Nanobody edits against a RadC-like JAB domain-containing protein

The starting design is a 125-residue nanobody modelled against a RadC-like JAB domain-containing protein from Lactobacillaceae, possibly a single domain of it.

Target: MRLIPVKQAENILKQVCKPGKNIAIVLLTRKKDRSLKIERSEHLLTVTEQGYRNETKYISFDNHEGKVILRQAFKREFPRSHEVYINSHWHD

Starting nanobody: QVQLQESGGGLVQAGGSLRLSCAASGGTSSLYFMGWFRQAPGKEREFVAASGRSGGYTYYADSVRGRFTISRDNAKNTVYLEMNSLKPEDTAVYYCAANARGVFSDQNSEEIDFWGQGTQVTVSS

In silico complex, binder last:
Amino acid sequence: MRLIPVKQAENILKQVCKPGKNIAIVLLTRKKDRSLKIERSEHLLTVTEQGYRNETKYISFDNHEGKVILRQAFKREFPRSHEVYINSHWHD
Amino acid sequence: QVQLQESGGGLVQAGGSLRLSCAASGGTSSLYFMGWFRQAPGKEREFVAASGRSGGYTYYADSVRGRFTISRDNAKNTVYLEMNSLKPEDTAVYYCAANARGVFSDQNSEEIDFWGQGTQVTVSS
């Protein structure tokens, strides 16, 4: 798990909203008290918030709201962050 | 307007099985997710399972994973919930749910586009 600038995290989130290889990404605050988990599969984006909200959303790639939903979730959980922890790995 | 009709509820002993059905009618070609929520007396409605339009996209609450199986027949616009190894805590009214927007939340029932009227499942000890 490494610390990255919030701008780099935002760019990663833009790319994960597009179809591609299976990947799981976990972003955490520096205190690790809030998190955003993103799982991309062939047909689906799964977004799990833990913090100010605690819920999982399932978003088909046919739904064009995925980028907005993910950006809103990120701003909600990381409103004052300058850096965030990231852990990511590819799935088969 | 889309209408959802549940069937298959009833009384069963603990360890038993039931199969619920939910048939959708009206405007149903655009339903991305169909699934099930349940509500026990005095509790909030909770997510049980959901199925995407294509086979293989199934999602389960942790409390039912491995015991319940959701399946979908798009030709009949019907979703099924096979409930095995039933426990008294599974007692609830089971509601069919469907979304047209391709977005589904396990915690926010206010985002559900369509609901059925519910079918009672009672599991005796």

Numbering is sequential along each chain, and residues belong to the nanobody unless marked as the target's. CDR3 runs along a target strand, with G102, F104 and D106 pairing backbone to backbone with target S60, Y58 and T56. F33 and Y59 cover target L44 and Y58, while Y32 and Y57 reach target loop residues D62 and H43. All structures and changes in binding described here are computed, not measured.

1. Y57S and Q107K together rank better than the start, and this mutant becomes the running best. S57 gives up the tyrosine's hydrogen bond to target H43 and only grazes it. K107 lies against target E55 as the glutamine did, now with a complementary charge that may help.

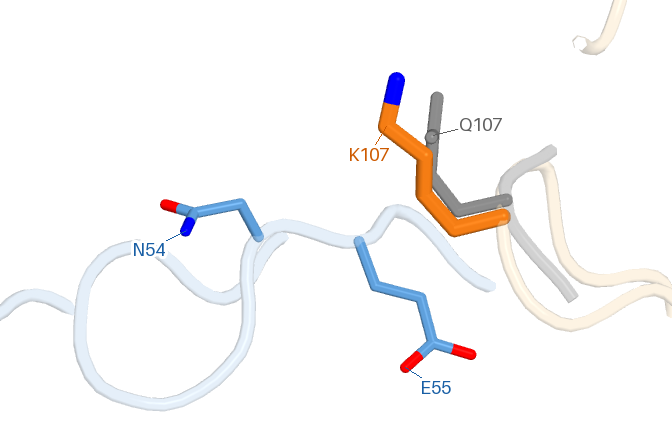
Q107K beside target N54 and E55, with the old side chain gray, the new one orange and target residues blue. Here and below, any dashes link polar atoms that lie close in one sampled model; the discussion ignores those that don't recur across predictions.

2. With Y32K, R53K, S54T and Y59I, the modelled interface improves, and all are carried forward. Position 32 moves from target S60 to target D62, hydrogen-bonding to its backbone, and T54 gains a hydrogen bond to target H43. I59 keeps the contact with target L44 and Y58, while position 53 stays off the interface. Better engagement of the target's loops is a plausible cause.

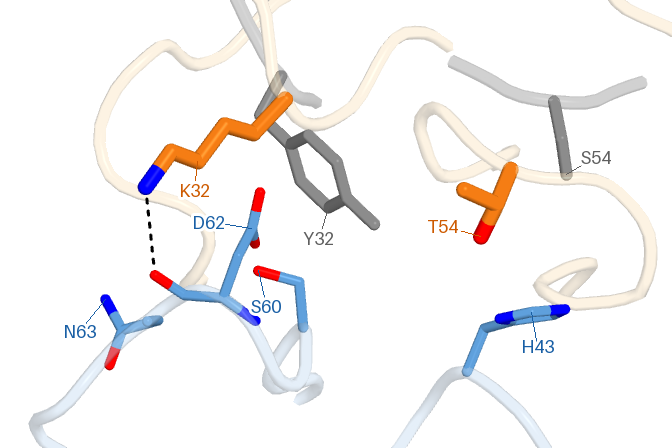
Y32K and S54T with target H43, S60, D62 and N63.

3. K32Y, G55H and V103N leave predicted binding about unchanged and are not kept. N103 gains a hydrogen bond to target E65, as does the H55 backbone to target H43. Losing the bonds from K32 to target D62 and from R101 to target N63 may cancel these gains.

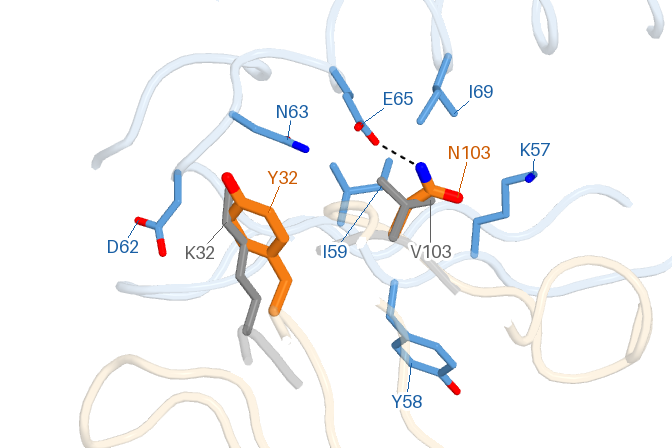
V103N and K32Y near target I59, D62, N63, E65 and I69.

4. The mutant carrying T54Q, I59M and K107Y ranks far worse. The replaced residues contacted target H43, L44, Y58 and E55, but the mutant cannot be placed reliably, so the cause is unresolved.

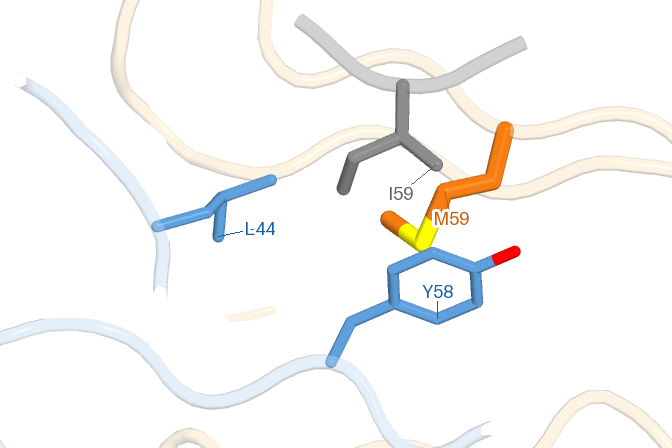
I59M with target L44 and Y58.

5. G52V comes out ahead in the prediction and joins the running best. The glycine made no lasting contact, whereas valine brushes target L44 and S60, and nearby T54 gains a hydrogen bond to target D62. A branched side chain may fill a small gap or steady CDR2.

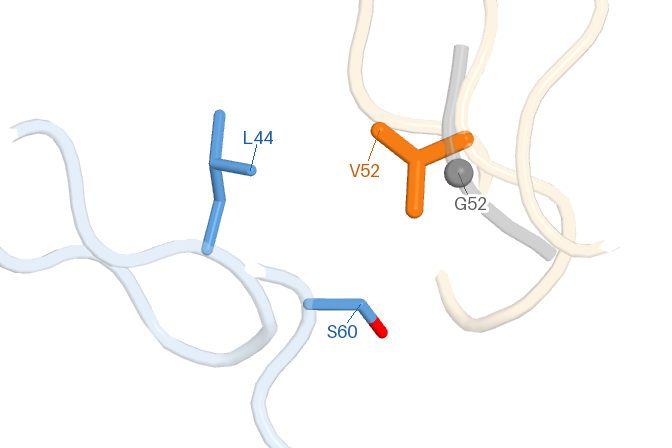
G52V near target L44 and S60.

6. F33M with T54S ranks about level, so the running best stands. Position 33 exchanges target L44 and Y58 for target I59 while staying on target S60, and S54 lacks the threonine's hydrogen bond to target D62. The edits could each be neutral or could offset one another.

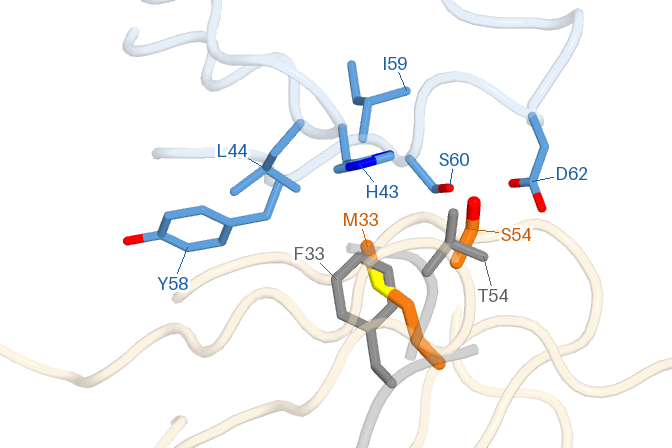
F33M and T54S with target H43, L44, Y58, I59, S60 and D62.

7. After V52P, K53R, T54S and I59Y, the modelled interface deteriorates sharply. Positions 52 and 54 disengage, losing the hydrogen bond to target D62, and Y59 contacts target L44 but not target Y58. CDR2 as a whole appears to fit less well.

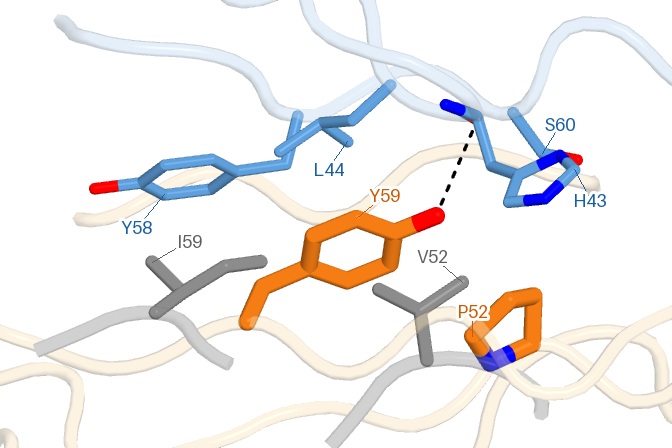
I59Y and V52P near target H43, L44, Y58 and S60.

8. F33M, S109L and E111I improve predicted binding and are carried forward. M33 only skims target L44, Y58 and S60, where phenylalanine sat closely, and position 109 remains out of contact. The salt bridges from E111 to target K57 and from K32 to target D62 disappear. These contacts do not explain the gain.

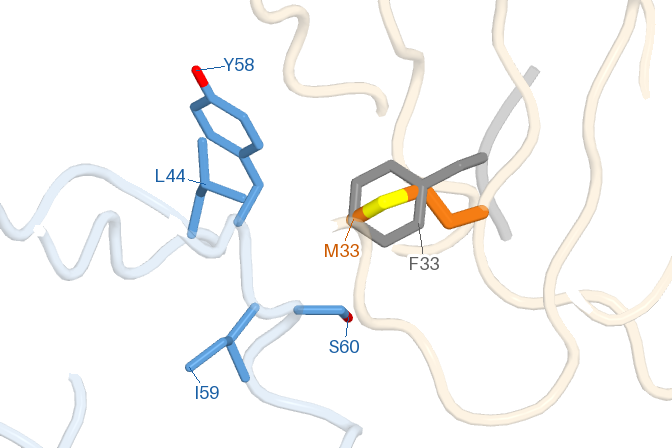
F33M beside target L44, Y58, I59 and S60.

9. Combining M33F and I59Y gives a mutant predicted to bind far worse. Both rings rest against target L44 and Y58, and K32 regains its salt bridge, but T54 loses its hydrogen bond to target D62. The added bulk on this patch may displace CDR2.

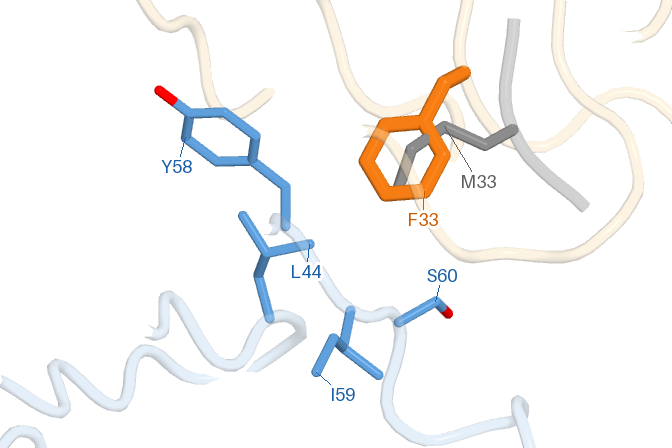
M33F with target L44, Y58, I59 and S60.

10. K32L, S57N, F104L and S105R come out far behind in the prediction. L32 loses the hydrogen bond to the target D62 backbone, and R105 loses that to target E55 while lying against the like-charged target K57. L104 preserves the strand pairing and N57 bonds to target S41, evidently without compensating.

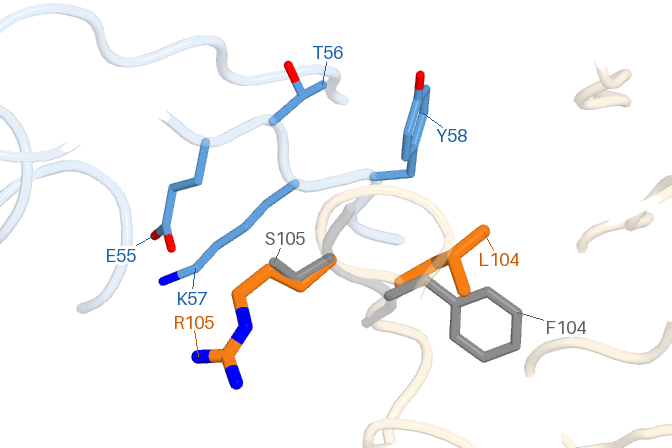
S105R and F104L along target E55, T56, K57 and Y58.

11. D113P ranks better and enters the running best. Neither residue has a steady target contact, although M33 now settles against target Y58. The effect is presumably indirect, perhaps because proline restricts the base of CDR3.

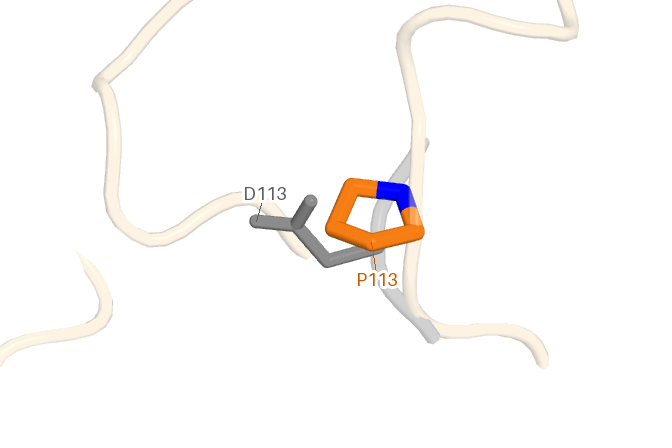
D113P, with no target residue close enough to be drawn.

12. T54G reduces predicted binding. Glycine cannot make the threonine's side-chain hydrogen bond to target D62, and the R101 backbone also releases target N63. The lost bonds and a looser CDR2 may both contribute. Serine also lacked the bond to target D62 in mutant 6, where F33M may have masked a cost.

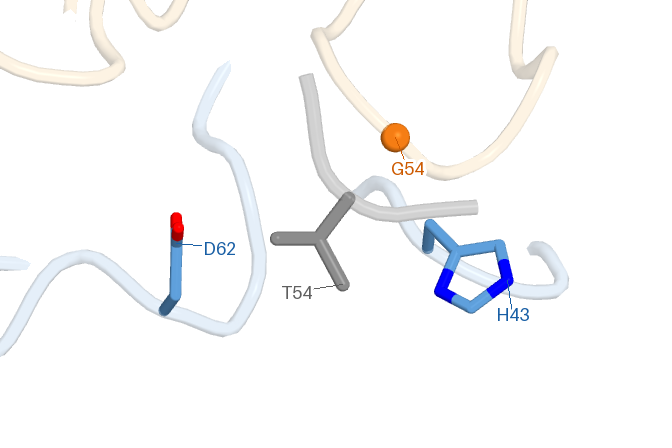
T54G near target H43 and D62.

13. With T54S, F104T, S105F and D106P, the design ranks far worse. No dependable pose emerges to replace the old contacts with target E55, T56, Y58 and D62. Proline lacks a backbone NH and could disrupt pairing with target T56, but its effect is not isolated.

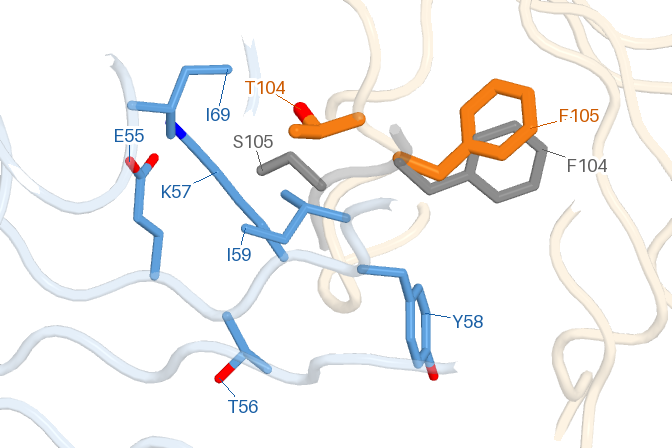
F104T and S105F with target E55 through I59, and I69.

14. I111D is predicted to bind worse. Isoleucine lightly touched target K57, and aspartate forms no salt bridge there despite its opposite charge. Elsewhere, S105 sits less closely on target E55, while N108 gains a hydrogen bond to it. The contacts give no clear cause.

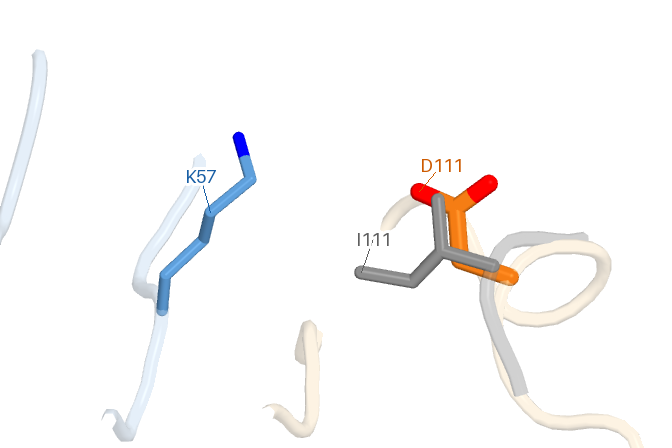
I111D near target K57.

15. T54S, I59Y, G102N and K107T greatly reduce predicted binding. Y59, N102 and T107 all form new hydrogen bonds, but K32 and position 54 let go of target D62, and M33 leaves target Y58. N102 now contacts target D62 and may crowd out its former partners.

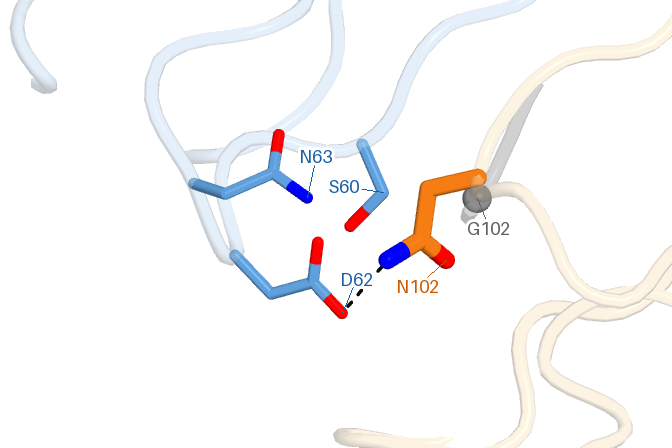
G102N with target S60, D62 and N63.

16. F104D comes out far behind in the prediction. Phenylalanine both paired with the backbone of target Y58 and lay against that residue, whereas the mutant's placement is uncertain. A short, charged side chain probably suits this aromatic surface poorly, since burying a carboxylate is costly.

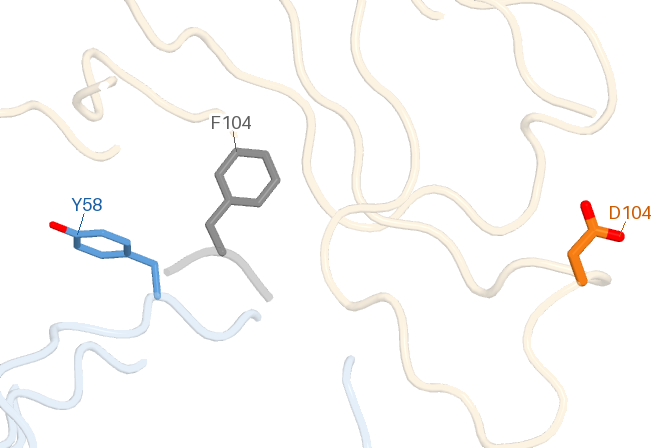
F104D laid onto the earlier design's pose, beside target Y58.

17. Under T54V, G102D, V103Q and S105V, the modelled interface deteriorates greatly. The valines lack the hydroxyls that bonded to target D62 and E55, and K32 also leaves target D62. D102 retains its pairing with target S60 but may bring unfavorable charge near that acidic loop.

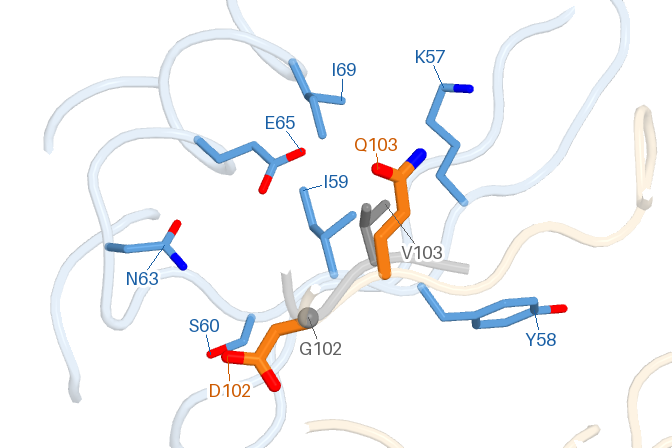
G102D and V103Q near target I59, S60, N63, E65 and I69.

18. M33F alone ranks worse. The ring adds contact with target L44, and K32 regains its salt bridge, but V52 leaves target S60 and R101 loses its bond to target N63. Flexible methionine may accommodate its neighbors better. The larger loss in mutant 9 suggests that I59Y carried its own cost.

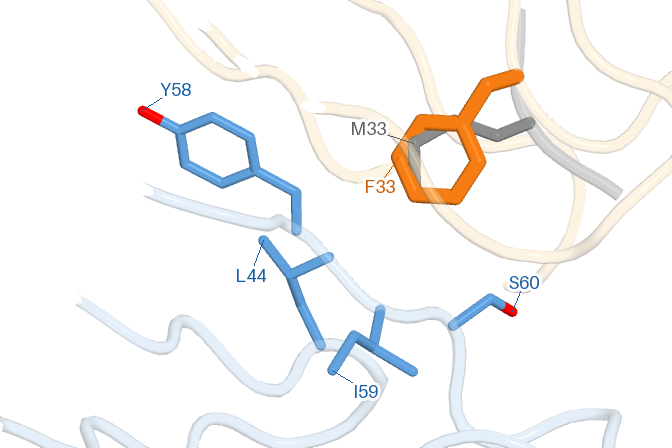
M33F beside target L44, Y58, I59 and S60.

The overall best is mutant 11, which is predicted to bind far better than the start and has a confidently modelled interface. It carries Y32K, F33M, G52V, R53K, S54T, Y57S, Y59I, Q107K, S109L, E111I and D113P.

Final nanobody: QVQLQESGGGLVQAGGSLRLSCAASGGTSSLKMMGWFRQAPGKEREFVAASVKTGGSTIYADSVRGRFTISRDNAKNTVYLEMNSLKPEDTAVYYCAANARGVFSDKNLEIIPFWGQGTQVTVSS

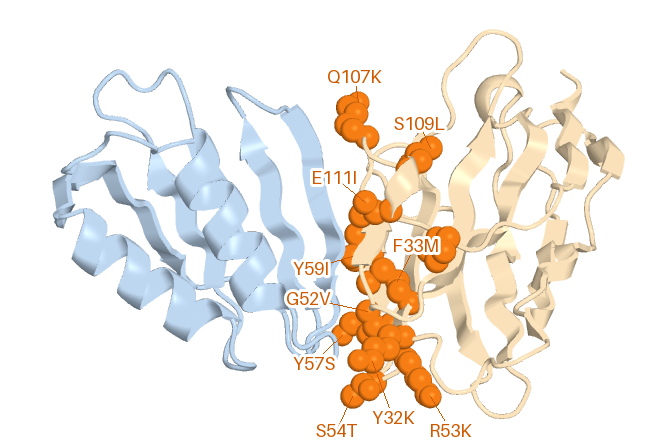
The final complex, with the target pale blue, the nanobody pale orange and side chains that differ from the start as orange spheres.

The predictions favor a binder whose positions 102, 104 and 106 pair with the target strand from T56 to S60. Phenylalanine at 104 is strongly preferred to aspartate. Glycine at 102, and serine at 105 with lysine at 107 beside target E55, also appear favored, though only combined edits tested them.

Around target L44, Y58 and S60, the predictions favor nonaromatic hydrophobic side chains: M33, V52 and probably I59. Target D62 is best met by polar partners, T54 and, less certainly, K32. Away from the main contacts, isoleucine at 111 and proline at 113 each outrank aspartate.

The predictions argue against a negative charge at 104, glycine at 54, aromatic rings at 33 and 59, and replacing several residues of the paired CDR3 segment at once. New hydrogen bonds or salt bridges did not reliably improve the modelled interface when existing contacts were lost alongside them.